Interviewer: The target is a group-specific protein from Sporosarcina: MIEIAIDRNQIEEMAREAIREKLKAIDQEVYFMDSKQVLKYVNMSWNSFNTHILNDPNFHAAIRLGNKWLFDKKELDQYLADFFIAVRDVGGDIQKYTKR

The starting design is a 71-residue minibinder: SEEEEREVRILNETMTMQYDLRQRLGPNATEEQRAAARATVNRYFDRASNAPSDEEIDAIVAEMKRVVEAV

The predicted pose of the binder on its target:
């Protein structure tokens, strides 16, 4: 068997494949936003975004690359569609939704 | 621009602090603990955003990392 090193190689390959998949999304005109762009896109202050979006464990659109954060626009749009439906279900009160 | 790059840096460090604190608190953290962590992160965001120089931003970021380490 090639080995104890297989486990490390396997982990490295999985990480490389995840990065490749995100880069393919860029090449297919899937857009990534940086931290300033995402706040502008959702029209929220940092405080509101942190409290109502990042606080939600179901939010998975953020990608950490070293000291940078990028946001997958496709994943964000999908999250926002679900988010707006859920807020409307509690009468449009975002504070009521995020306290859940 | 330099101002725009500074803003993105501060946001990146703030997000890093938030996610690192969330991870250190763990899945069993209370809502009170999570809210306190968010409030702490937001205070550091405000301090860094109002810092007069990159040198002061460096000091604030170093302090943010020490706060994370203490949890």

How does it sit?

Designer: Its first helix runs from the target's K36, across a hydrophobic patch of W46, L54, W69 and F71, to R64. Its second helix meets the target's W46, N47, N50 and N55. All structures and binding outcomes here are computed predictions, not measurements.

Interviewer: Would E7V, V8T and L11M together be a gain or a loss for binding?

Designer: A large predicted loss. Originally the binder's E7 forms a salt bridge with the target's K36, V8 rests against that lysine, and L11 nestles among S35, K36, L39 and W46. The mutant has no reliable pose. Losing the charge pair may matter, but the swaps can't be separated.

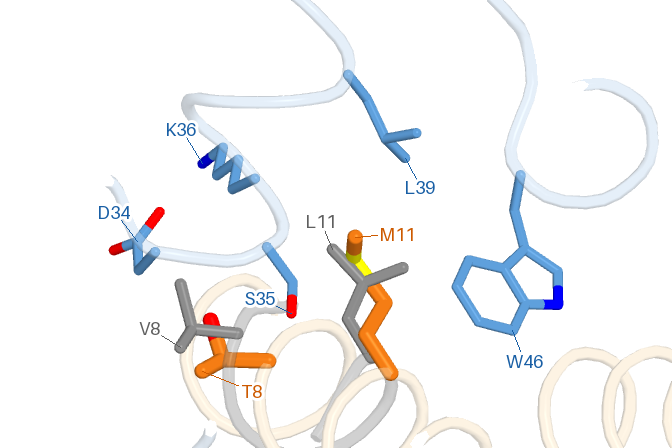
L11M and V8T near target S35, K36, L39 and W46, with old side chains gray, new ones orange and target residues blue. Dashes in these pictures mark polar contacts in a single prediction; only those that persist from model to model count as bonds in the text.

Interviewer: How should T14A rank against the starting design?

Designer: Above it in predicted binding, so this becomes the baseline, our best design so far. Alanine keeps threonine's contact with the target's W46, and the binder's V41 now reaches that ring too. A smaller side chain, and one that favors helices, may let both helices settle around the tryptophan.

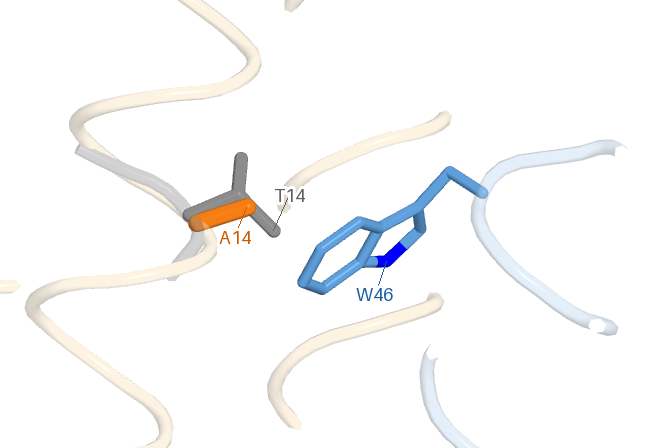
T14A beside target W46.

Interviewer: If F45L were made, would binding suffer?

Designer: Yes, badly, in the prediction. Leucine still touches the target's W46, but the binder's R38 loses its hydrogen bond to N55, and N42 loses its hold on N47 and N50. Perhaps a flat ring positions the second helix better than a branched chain does.

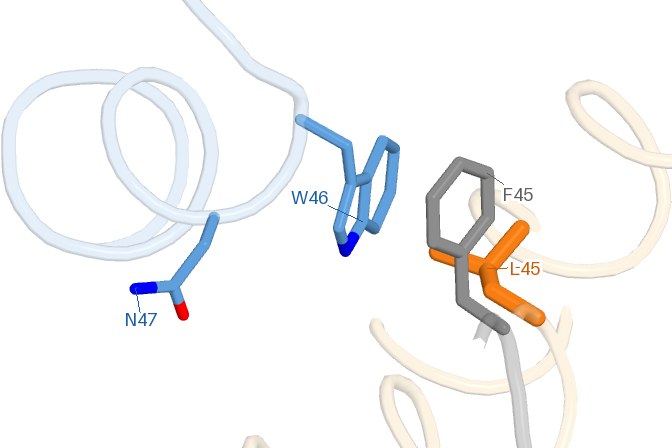
F45L near target W46 and N47.

Interviewer: Are M15I and F45H a gain or a loss?

Designer: A predicted gain, and both join the baseline. Isoleucine fills methionine's place among the target's W46, L54, W69 and F71, while histidine keeps a ring against W46. The partners are unchanged, so contacts don't explain the improvement, and neither swap can claim it alone.

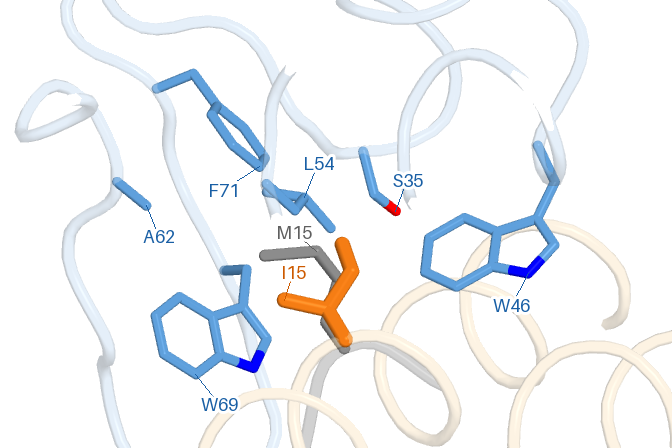
M15I among target W46, L54, W69 and F71.

Interviewer: Where does a mutant with Q18F and H45W rank?

Designer: Far below the baseline, with no dependable complex predicted. The binder's Q18 normally lies against the target's N50, and H45 against W46. Both replacements are bulkier and might crowd these spots.

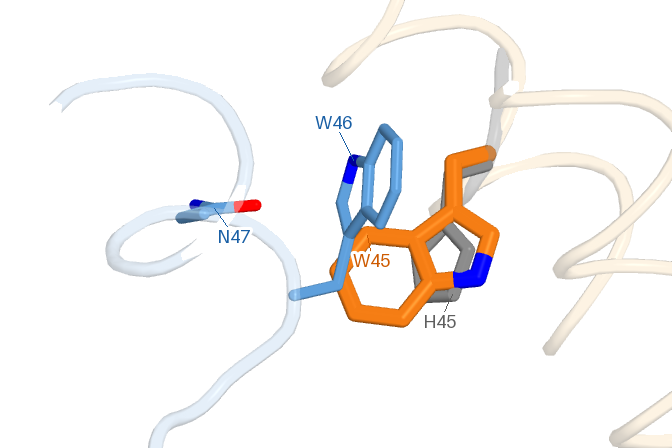
H45W overlaid on the baseline pose, near target W46 and N47.

Interviewer: Would binding suffer with E4I, E7Y and T16V?

Designer: Yes, it is expected to suffer greatly, and the placement becomes uncertain. The swaps remove both glutamates that pair with the target's K36, plus the hydroxyl through which T16 hydrogen-bonds to W69. Any of those losses could contribute.

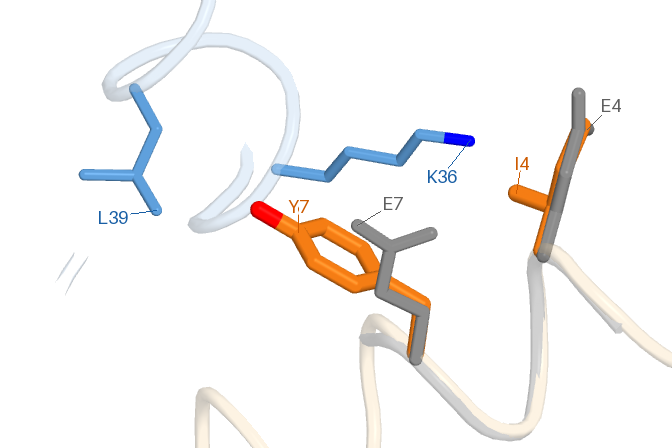
E7Y and E4I overlaid on the baseline pose, near target K36 and L39.

Interviewer: Is D20V a gain or a loss?

Designer: A large predicted loss, leaving no trustworthy pose. The binder's D20, on the first helix, forms a salt bridge with the target's R64, which valine cannot do. Since this is a lone swap, it suggests that the charge pair is an important anchor.

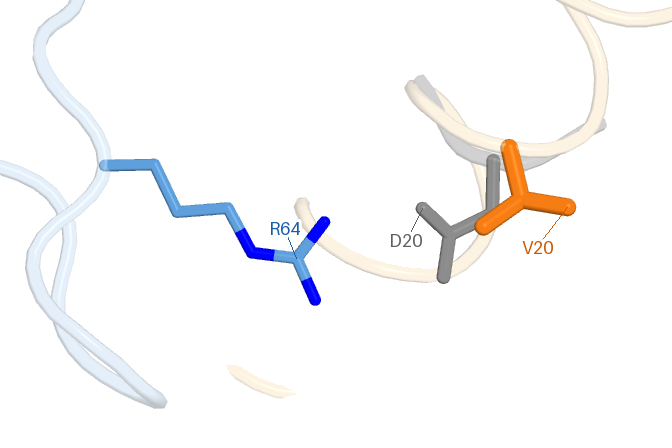
D20V overlaid on the baseline pose, beside target R64.

Interviewer: How do Y19R and R38Q together compare with the baseline?

Designer: They rank far below it, without a convincing modelled complex. The binder's Y19 covers the target's L54, A62 and W69, and R38 hydrogen-bonds to N55. A positive charge may be unwelcome on that hydrophobic surface, though I can't assign blame to one swap.

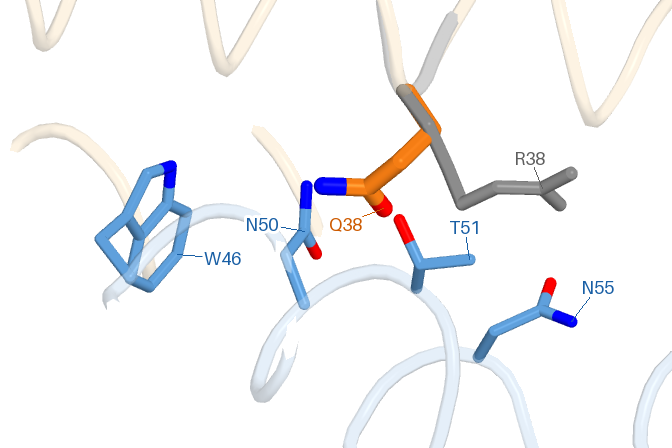
R38Q overlaid on the baseline pose, near target N50, T51 and N55.

Interviewer: Would D46R on the binder hurt binding?

Designer: Yes, severely, and no clear pose is predicted. This second-helix aspartate has no consistent contact with the target, so the contacts don't explain the result.

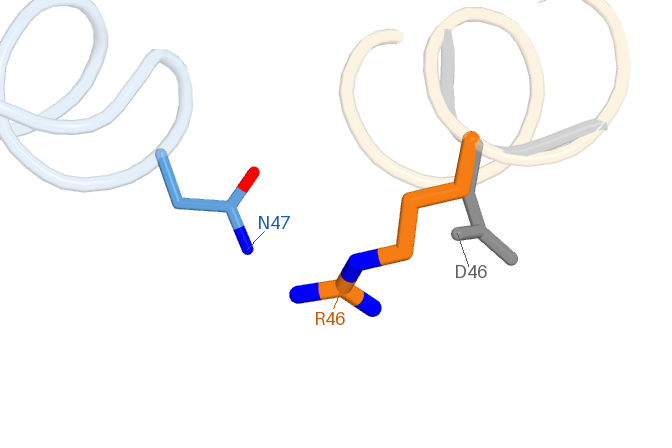
Binder D46R overlaid on the baseline pose, near target N47.

Interviewer: Gain or loss for R38Y with N42F?

Designer: A large predicted loss, with the docking unresolved. In the baseline, R38 bonds to the target's N55, while N42 hydrogen-bonds to W46 and N50 and leans on N47. Large rings may fit this polar surface poorly, and phenylalanine cannot supply asparagine's side-chain hydrogen bonds.

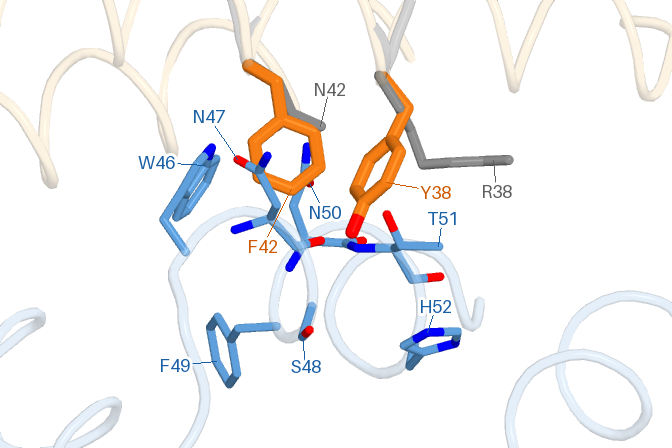
R38Y and N42F overlaid on the baseline pose, near target W46, N47, N50 and T51.

Interviewer: Where would E7Q, A14Q and R38Q place the design?

Designer: Far below the baseline in predicted binding, with no well-defined pose. The swaps neutralize a partner of the target's K36, put bulk back beside W46 and shorten the side chain that reaches N55. Crowding at position 14 would fit alanine's earlier advantage, but that remains an inference.

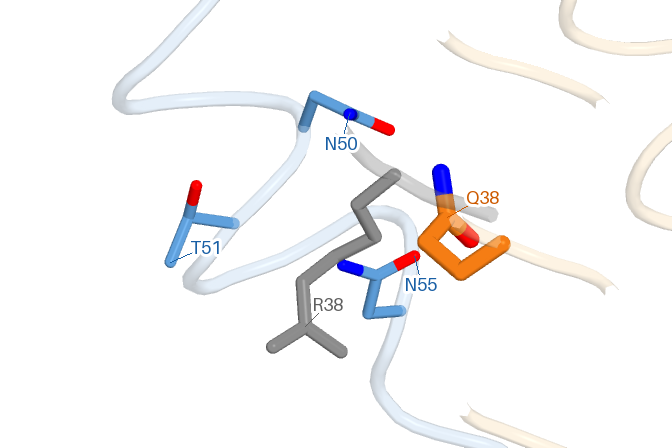
R38Q near target N50, T51 and N55.

Interviewer: If only R38D were made, would binding suffer?

Designer: No, it is predicted to hold about steady, and the baseline keeps R38. Aspartate, like arginine, touches and hydrogen-bonds to the target's N55. An asparagine can both donate and accept hydrogen bonds, which may be why either charge serves.

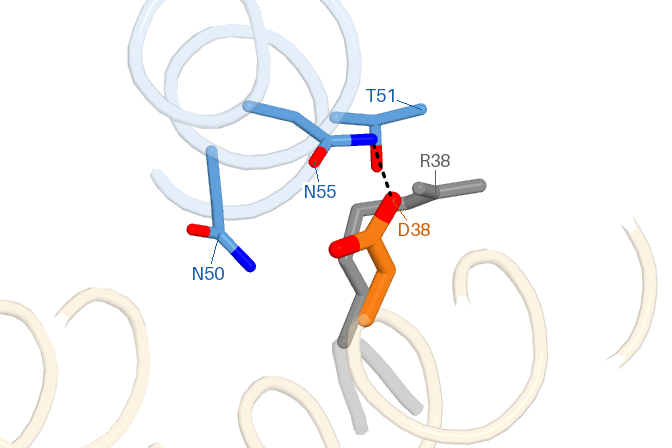
R38D near target N50, T51 and N55.

Interviewer: Would N12Y with R38K be a gain or a loss?

Designer: A large predicted loss, and the mutant finds no reliable placement. The binder's N12 hydrogen-bonds to the target's S35 and tucks against K68 and W69, where tyrosine may be too large. Lysine also alters the partner of N55, so the cause isn't isolated.

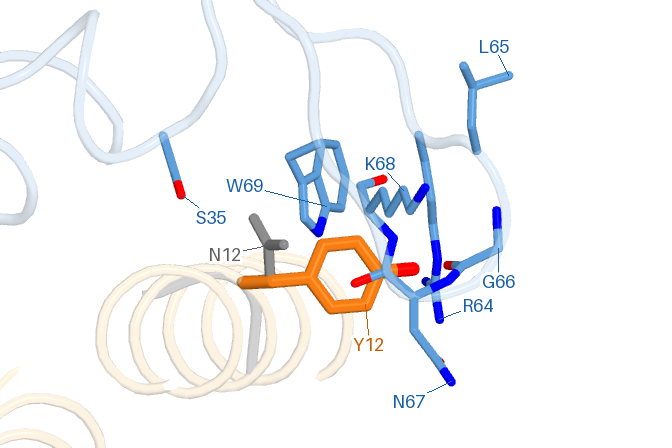
N12Y overlaid on the baseline pose, near target S35, K68 and W69.

Interviewer: How does a mutant with N12D, I15P and H45F rank?

Designer: Far below the baseline, as modelled. Proline keeps the target's W46 and W69 but loses L54 and F71. D12 stays by K68 and bonds to the backbone of W69 instead of to S35, while F45 still meets W46. Despite new hydrogen bonds elsewhere, the binder's V8, L11 and Y19 all lose packing. I suspect proline distorts the first helix.

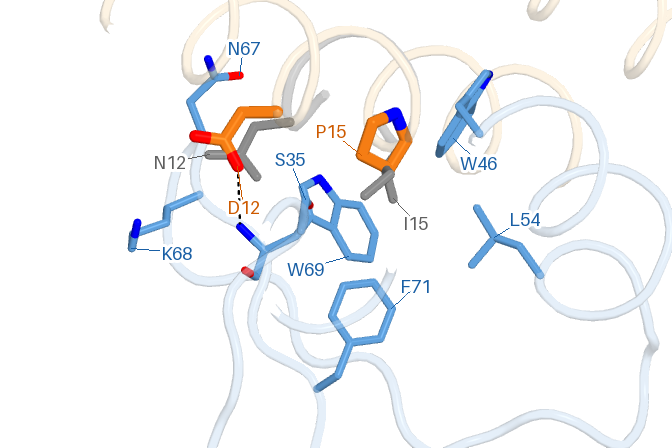
I15P and N12D near target S35, W46, L54, K68, W69 and F71.

Interviewer: Would binding suffer with N12D, R22Q and R38A?

Designer: No, it is predicted to improve, and all three enter the baseline. D12 keeps asparagine's contacts and puts a negative charge by the target's K68. Q22 bonds to N55, where arginine bonded to the backbone of L54. A38 gives up N55, but its backbone bonds to N50. The binder's Q18 gains a hydrogen bond to N55 and N42 one to T51, although V41 leaves W46. This rearranged polar network may explain the gain, which belongs to the swaps as a group.

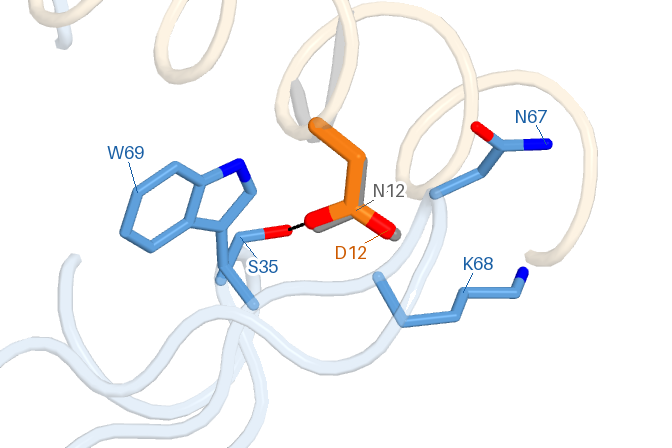
N12D near target S35, N67, K68 and W69.

Interviewer: Are D12A, A14S and Q22M a gain or a loss?

Designer: A large predicted loss, with no credible pose. Alanine and methionine lack the polar groups that bond to the target's S35 and N55, and serine puts a hydroxyl against W46. The effects could add up.

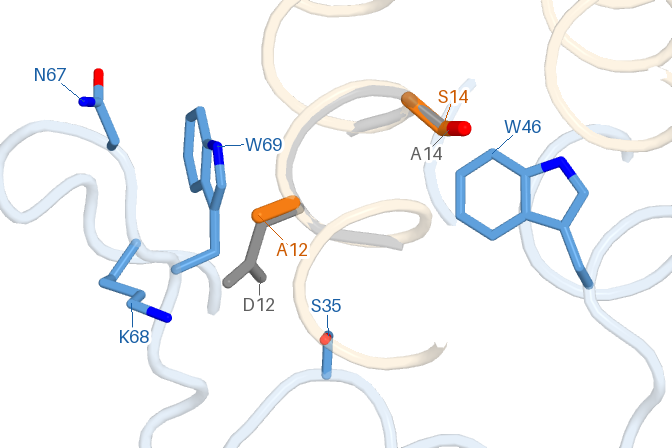
D12A and A14S overlaid on the baseline pose, near target S35, W46, K68 and W69.

Interviewer: How should E4M, E31M and N42P together be ranked?

Designer: Far below the baseline, with the predicted placement in doubt. The binder's E31 only grazes the target's K99, but E4 pairs with K36, and N42 hydrogen-bonds to W46, N50 and T51. Proline removes that amide and may also bend the second helix.

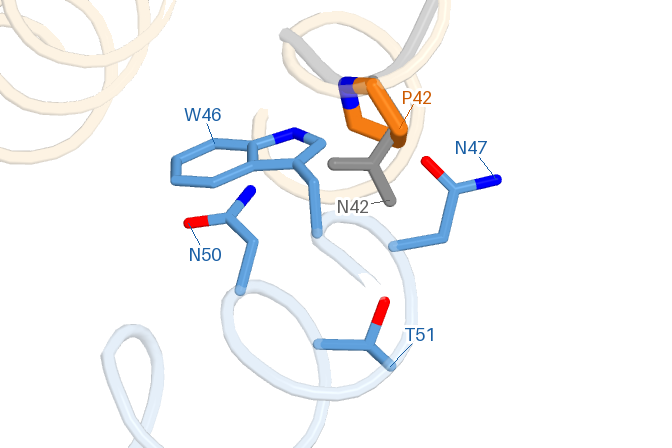
N42P overlaid on the baseline pose, near target W46, N47, N50 and T51.

Interviewer: Would E4K, E7R and Q22M hurt binding?

Designer: Yes, the predicted damage is large, and no dependable complex emerges. Positive side chains replace the glutamates facing the target's K36, plausibly turning attraction into repulsion. Methionine also gives up the bond from Q22 to N55.

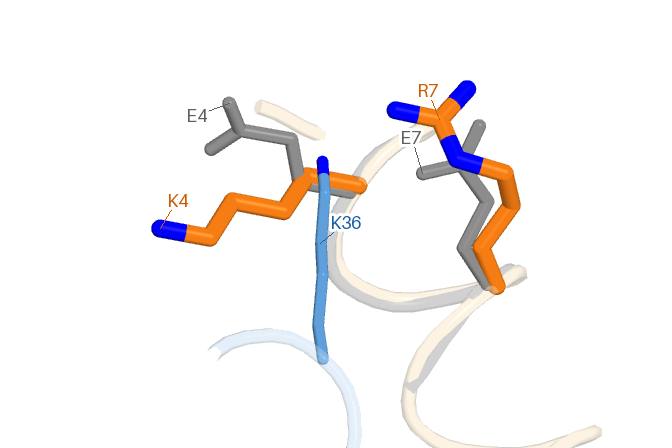
E4K and E7R overlaid on the baseline pose, beside target K36.

Interviewer: Is Y19E a gain or a loss?

Designer: Neither: predicted binding is about the same, so Y19 stays. Glutamate keeps contact with the target's W69 but loses L54 and A62. The tyrosine's wider coverage therefore seems dispensable.

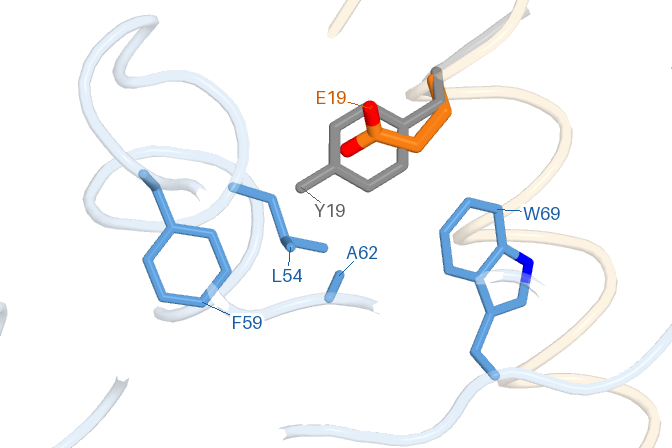
Y19E near target L54, A62 and W69.

Interviewer: Which design is best overall?

Designer: The one carrying N12D, T14A, M15I, R22Q, R38A and F45H. Its modelled interface is confident, and its predicted binding is far better than the starting design's: SEEEEREVRILDEAITMQYDLQQRLGPNATEEQRAAAAATVNRYHDRASNAPSDEEIDAIVAEMKRVVEAV

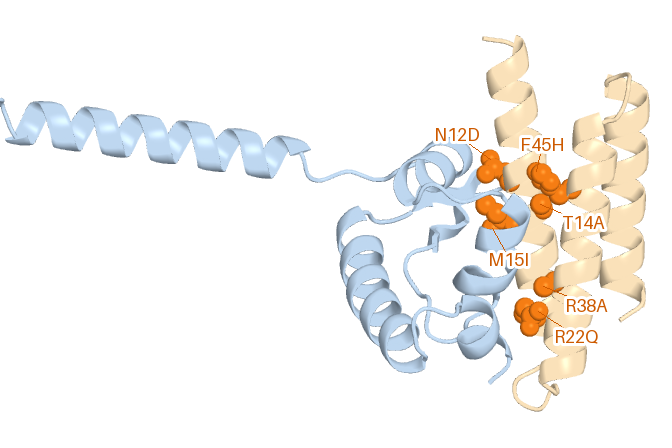
The final complex, with the target pale blue, the binder pale orange and side chains that differ from the start as orange spheres.

Interviewer: What does this target want from a binder?

Designer: The predictions favor a hydrophobic center: binder L11 and I15 against the target's W46 and its neighbors, a small alanine at 14, and a modest ring such as histidine at 45. Around it they favor acids, with E4 and E7 facing the target's K36, D12 by S35 and K68, and D20 facing R64. Amides at binder positions 18, 22 and 42 suit the polar stretch of N50, T51 and N55. Positions 19 and 38 accept some very different side chains.

The clearest things to avoid, from lone swaps, are valine at 20, leucine at 45 and arginine at binder position 46. With less certainty, because those swaps come in groups, the predictions also disfavor removing or reversing the charges facing K36, bulky rings at 12, 18 or 42, and proline within either helix.